Fitting a minibinder to an acyloxyacyl hydrolase

A binder for this site on an acyloxyacyl hydrolase from Ignavibacteriota has to cover mixed chemistry. Leucines and isoleucines lie near serines, histidines and loops with exposed backbone. Covering greasy side chains is usually favorable, but burying a polar group without a partner has a cost.

The target sequence: MLTDSFAQQVQYGVRTGINDNHKKDLDLSVYEIYLHTVPPLYSTDNILDDLNISLEMALGVVHDKTKSSLLFSMGPTLRLINYENIVSVSTGLKPSLMTNHIFNDFDFGGTFNFKSHIALTISPNKQINLGYRFEHISNAGLYEKNPGVNFHYVEVVYVL

The starting design, a 91-residue minibinder that met the target with two helices: DDDDDDEERERRRRERREKLYELVFALIELFVDYHIKQQAYEDKYDDDDDDDDDDDDAKKEQQYDDIGFLFKYLKLLFQIIKLKLEDAADQ

Predicted structure:
């Protein structure tokens, strides 16, 4: 009767974003589905409940007018939430893989990149989170080219 | 004996909480500082009005410090995770 599904709670969501490299006529869009899982190793103390560590997994598509790529990423996310669980700030760093790194006006430099992000999330009720996400994608010099690109997302998470 | 241990444990816990918030804000500051520096570099490109940039050293400066940012980010992240695990183990 009483639930102990603490370790089984999964959140999933969708996000869509566009790039912000204003010095170029770059027109990339991203659509992703993603989920967060909570590792079973965290503490449940009241003071430490302000900070959650979770694993995010995301699958999406990045595209311009004529070319597209699948995009997969997985990595840790830190979330700091307020006392009432209404507002949270999060950040994370994820290795990522894409199937095509060359687009009409942009080259990610290679298929393996790192995503780093910061996000602000509002929870108007217990089932829905709405967020804004800023994400930087670059390959850390693993390839000859590393131009980097930033994306701005809106995201919706369904909690249940 | 037991009272001293409990008070010391509670004090360590409070200190870890304060340090945890400090590390999270340092991580956010690192993220913001990195992107401010990257934006300033991109603005330099636009102001030069140079479509075909063959300047040798400019490309090296454009690639400046992605590895440094990742390393600092990972270090802070590891410290945060370690601190949270230490707190769990202390109880």
């Amino acid at each position: 009767m009483l639930t102990d599904s603490f370790a089984q709670q999964v959140q999933y969501g969708v996000r869509t974003g566009i790039n912000d490299n204003h010095k170029k006529d770059l027109d990339l869009s991203v659509y992703e589905i993603y989920l967060h899982t909570v590792p079973p190793l965290y503490s449940t103390d009241n003071i430490l409940d302000d900070l959650n560590i979770s694993l995010e997994m995301a699958l999406g598509v990045v595209h311009d007018k004529t070319k597209s790529s699948l995009l997969f990423s997985m990595g840790p996310t830190l979330r700091l939430i307020n006392y009432e669980n209404i507002v949270s700030v999060s950040t994370g760093l994820k290795p990522s893989l894409m199937t095509n790194h060359i687009f009409n006006d942009f080259d990610f430099g290679g298929t393996f990149n790192f995503k780093s992000h910061i996000a602000l999330t509002i929870s108007p009720n217990k089932q829905i989170n709405l967020g804004y996400r800023f994400e930087h994608i670059s390959n850390a010099g693993l390839y000859e080219k590393n131009p980097g690109v930033n994306f701005h997302y809106v995201e919706v998470v369904y909690v249940l | 004996d037991d009272d001293d241990d409990d008070e010391e444990r509670e004090r360590r816990r409070r200190e870890r909480r304060e340090k945890l918030y400090e590390l999270v804000f340092a991580l956010i500051e690192l993220f913001v500082d990195y992107h401010i520096k990257q934006q300033a570099y991109e603005d330099k490109y636009d102001d030069d009005d140079d479509d075909d940039d063959d300047d040798d050293d400019a490309k090296k400066e454009q690639q400046y410090d992605d590895i440094g940012f990742l390393f600092k980010y990972l270090k802070l992240l590891f410290q945060i995770i370690k601190l949270k695990l230490e707190d769990a183990a202390d109880q």

All the structures and outcomes here were computed from models of the interface, and none was measured. Each variant was built on the best design so far and compared with it.

Between the starting design and its D66->N variant, the better predicted binder was the variant. In the binder's second helix, D66 had hydrogen bonded to target S138 and N146. The asparagine rested against S138 and bonded to the backbone of N146 and P147. An amide can donate hydrogen bonds where a carboxylate cannot, which may suit this loop, though the whole binder also shifted. N66 was carried forward.

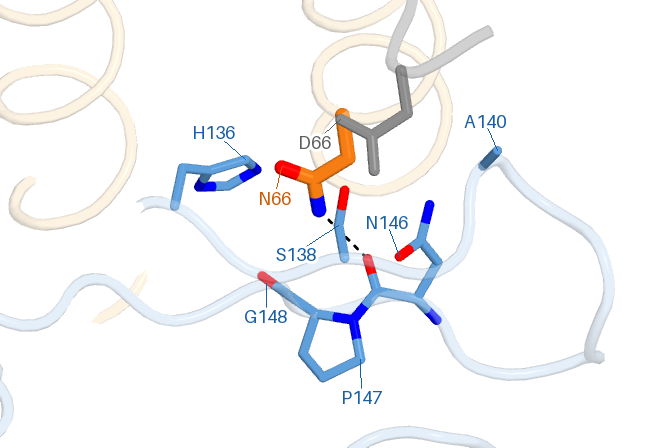
D66->N near target S138, N146 and P147, with the old side chain gray, the new one orange and target residues blue. Only one of the repeated predictions is pictured each time, with dashes for its possible hydrogen bonds; the text counts only contacts that most of the models share.

Per the model, N66->L probably lowered affinity by a wide margin. The variant could not be placed reliably on the target. Leucine is close to asparagine in size but cannot make its bonds to the target's loop, so polarity seems to matter here.

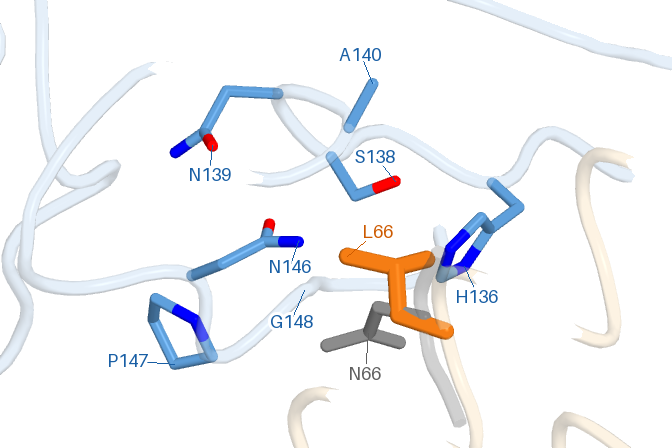
N66->L laid onto the earlier pose, near target S138, N146 and P147.

Next came R13->K, which appeared to impair modeled binding. In the first helix, arginine had formed a salt bridge with target D50, whereas lysine only grazed target N46. The charge was the same, so arginine's reach and broad tip may have been what counted.

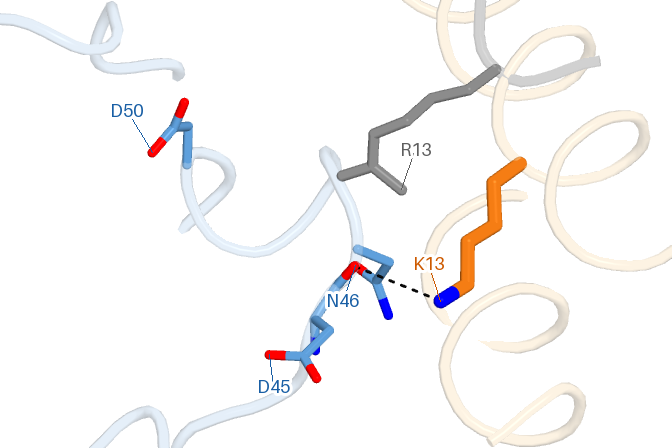
R13->K beside target D45, N46 and D50.

Against the L27->E variant, the best design so far was by far the better predicted binder. The leucine, in the first helix, had lain against target T91 and I118, and with glutamate the model found no convincing arrangement. Burying a charge on that largely nonpolar patch was probably too costly.

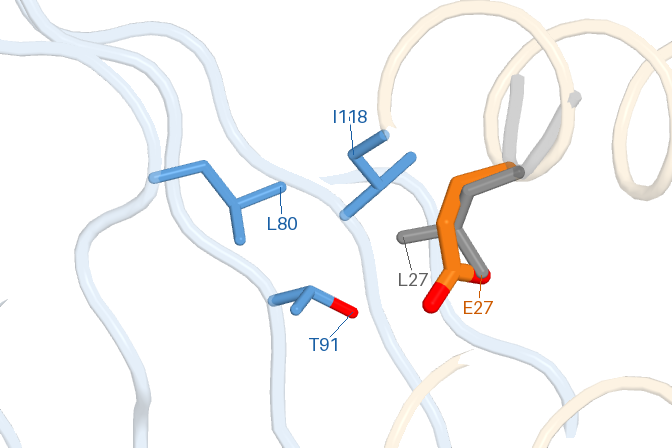
L27->E beside target L80, T91 and I118.

The model suggested that Q63->F reduced affinity. This second-helix glutamine had hydrogen bonded to the backbone of target Y143 and E144. Phenylalanine found target L142 instead, a greasy contact that apparently did not repay the lost bonds.

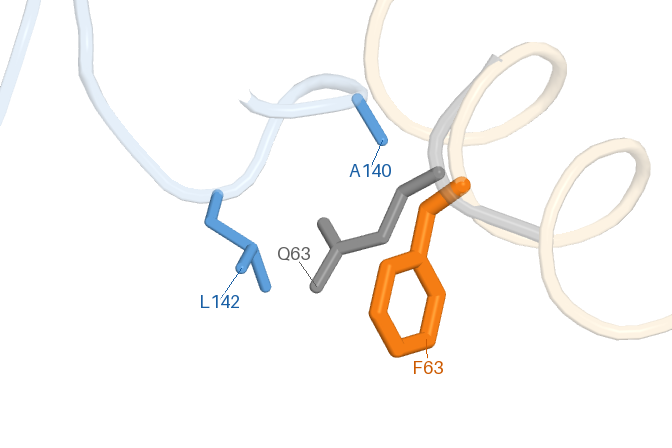
Q63->F near target A140 and L142, with the old binder laid onto the new pose.

With Q39->L, modeled binding appeared to weaken. From the first helix, glutamine had bonded to target H22 and the backbone of target D20. Leucine merely brushed target N150, and the binder moved, suggesting that the amide had helped to anchor this end.

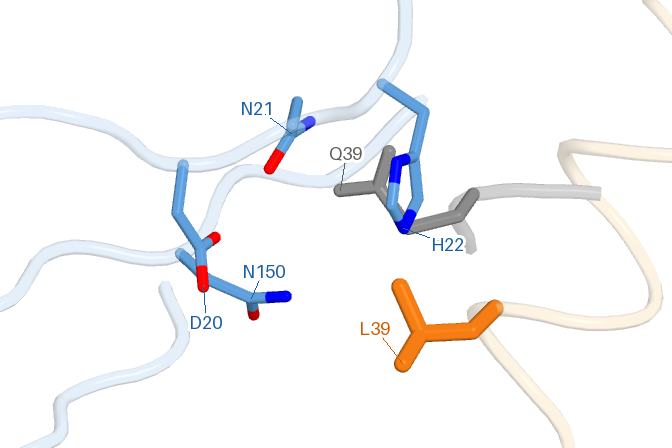
Q39->L among target D20, N21, H22 and N150.

Compared with the I81->L variant, the best design so far had the better predicted binding. The binder's isoleucine, in the second helix, had only skimmed target L51 and L78, and leucine skimmed target I53. The binder shifted and its Q39 lost target H22, but such light local contacts do not explain why.

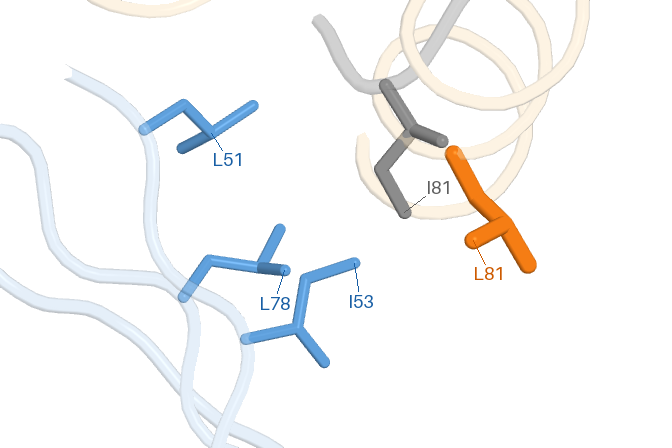
I81->L near target L51, I53 and L78.

According to the model, F31->Y probably cost affinity. Both rings reached from the first helix to target S116, H117, I118 and F134, and tyrosine added a hydrogen bond to the S116 backbone. However, the binder moved, and its H35 lost a bond to target D20. Accommodating the hydroxyl may have cost more than the new bond returned.

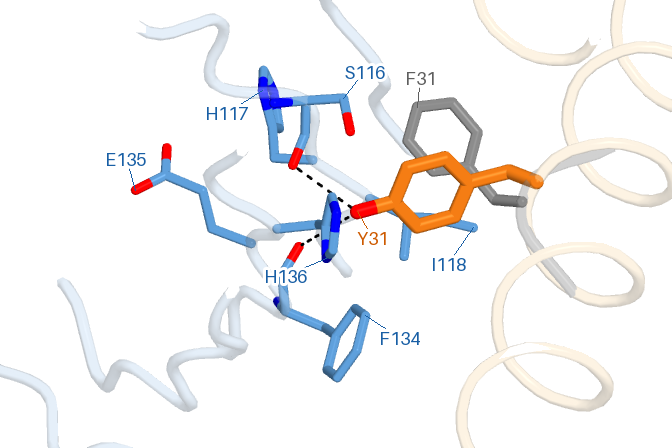
F31->Y against target S116, H117, I118 and F134, with the old binder laid onto the new pose.

Modeling I67->T left binding apparently unaffected. In the second helix, isoleucine had covered target A140 and G141, while threonine kept A140 and bonded to target N146. The trade seemed even, and I67 stayed.

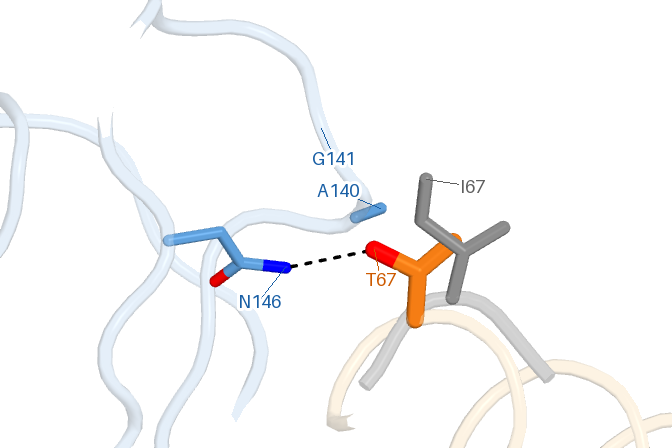
I67->T beside target A140, G141 and N146.

Of the L20->M + E42->H variant and the best design so far, the latter was predicted to bind better. Both mutations lay in the first helix. Methionine settled against target L48 and L51, where leucine had only grazed target L80. Histidine gave up glutamate's bond to target N21 and its contact with K23, making only faint contact around target P147. That loss may have outweighed the added packing, but neither mutation was tried alone.

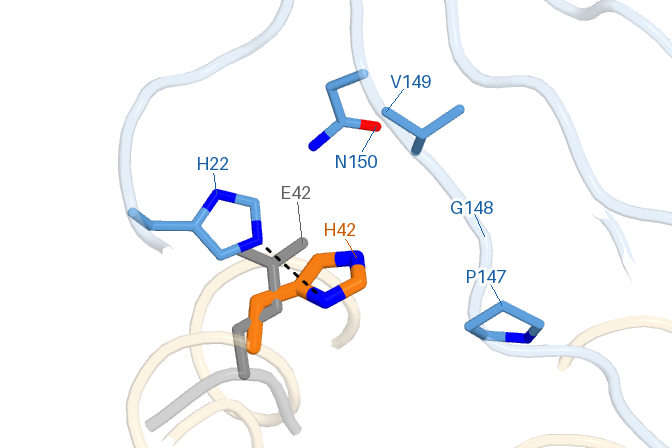
E42->H near target H22, P147, G148 and N150, with the old binder laid onto the new pose.

Per the model, L70->E + Y73->H probably boosted affinity. In the second helix, L70 had made only glancing contact with target L93, F114 and A140, whereas glutamate bonded to target S138. Histidine kept tyrosine's bond to target T91 and exchanged one to the G92 backbone for one to S116. Pairing with the target's hydroxyl groups plausibly helped, though the credit cannot be divided. Both mutations were kept.

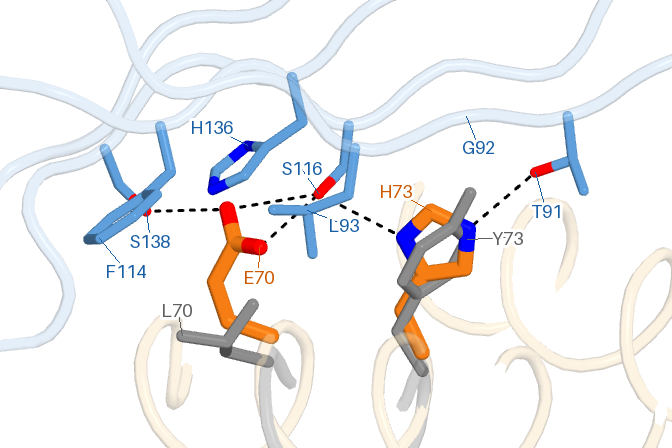
L70->E + Y73->H facing target T91, G92, L93, S116 and S138.

The next mutation, L77->G, appeared to impair modeled binding severely. The second-helix leucine had nestled against target L78 and L93, and glycine scarcely reached L78. It probably left a hydrophobic gap, and glycine also tends to destabilize helices.

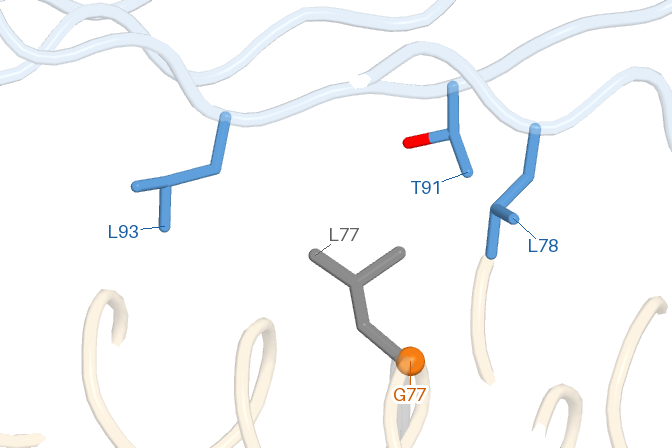
L77->G beside target L78, T91 and L93.

Between the D46->E variant and the best design so far, neither was clearly the better predicted binder. The longer first-helix side chain lay against target K23, which aspartate had only brushed. An exposed contact like this may be worth little, and binder D46 remained.

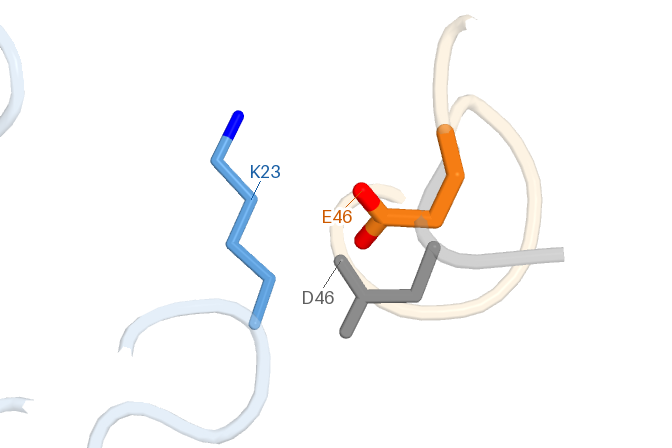
D46->E beside target K23, with the old binder laid onto the new pose.

The model indicated that L20->V + L77->Q sharply lowered affinity. No dependable placement emerged. Binder L20 had by then been touching target I47, L48 and L51, and L77 target L78 and L93. Shortening one and making the other polar could each have spoiled a greasy contact, so neither can be singled out.

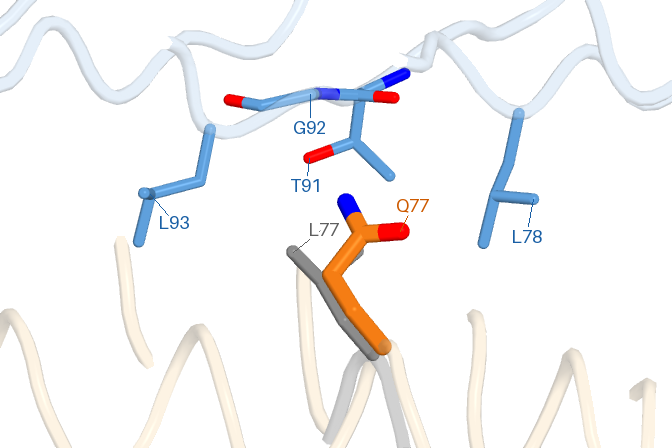
L77->Q, one of the paired mutations, near target L78, T91, G92 and L93.

On its own, L77->M appeared to enhance modeled binding. Methionine kept leucine's contacts with target L78 and L93 and also reached G92. A long, flexible, nonpolar chain seems to fill this spot more fully, consistent with the poor showing of the glycine and glutamine variants. M77 was carried forward.

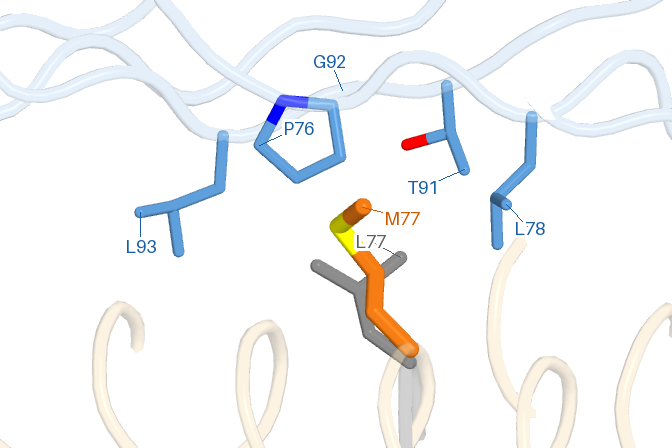
L77->M among target P76, L78, T91, G92 and L93.

Of the best design so far and the Y34->Q variant, the better predicted binder was the variant. In the first helix, glutamine preserved tyrosine's hydrogen bond to target H136 and added one to N150. Nearby, binder Q38 gained bonds to the backbone of target P147 and G148, perhaps because the slimmer neighbor gave it room. Q34 was kept.

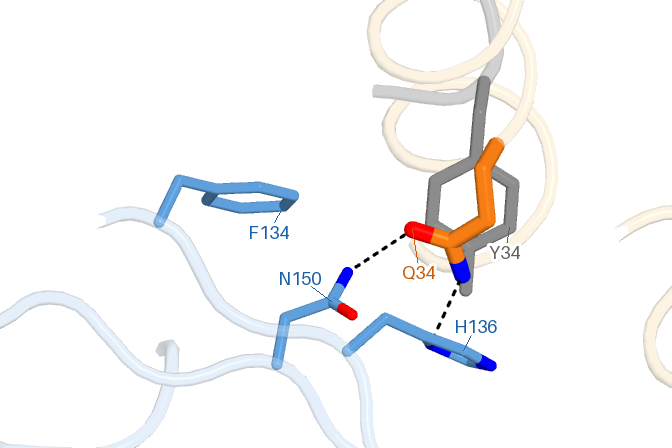
Y34->Q beside target F134, H136 and N150.

The best design overall thus carried Y34->Q + D66->N + L70->E + Y73->H + L77->M. It had a confidently modeled interface and was predicted to bind far better than the starting design.

Its sequence: DDDDDDEERERRRRERREKLYELVFALIELFVDQHIKQQAYEDKYDDDDDDDDDDDDAKKEQQYDNIGFEFKHLKLMFQIIKLKLEDAADQ

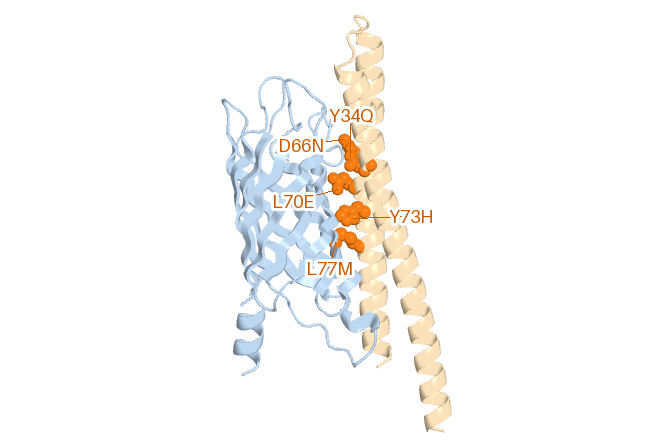
The final complex, with the target pale blue, the binder pale orange and the side chains that differ from the start as orange spheres.

For this target, the predictions favor nonpolar side chains over the greasy strands: binder L27 against target T91, F31 against target I118 and F134, and M77 against target L78 and L93. They favor amides at binder positions 34, 39, 63 and 66, which bond to the target's histidines and loops. Binder E70 and H73 are favored as a pair against target T91, S116 and S138, as is arginine at binder position 13 beside the target's aspartates. Binder positions 46 and 67 tolerated the modest changes tried.

The predictions argue against a charge at binder position 27, a hydroxyl on the ring at 31, glycine at 77, and greasy replacements for the amides at 39, 63 and 66. An extra hydrogen bond did not guarantee better predicted binding, so each is best judged alongside the contacts it displaces.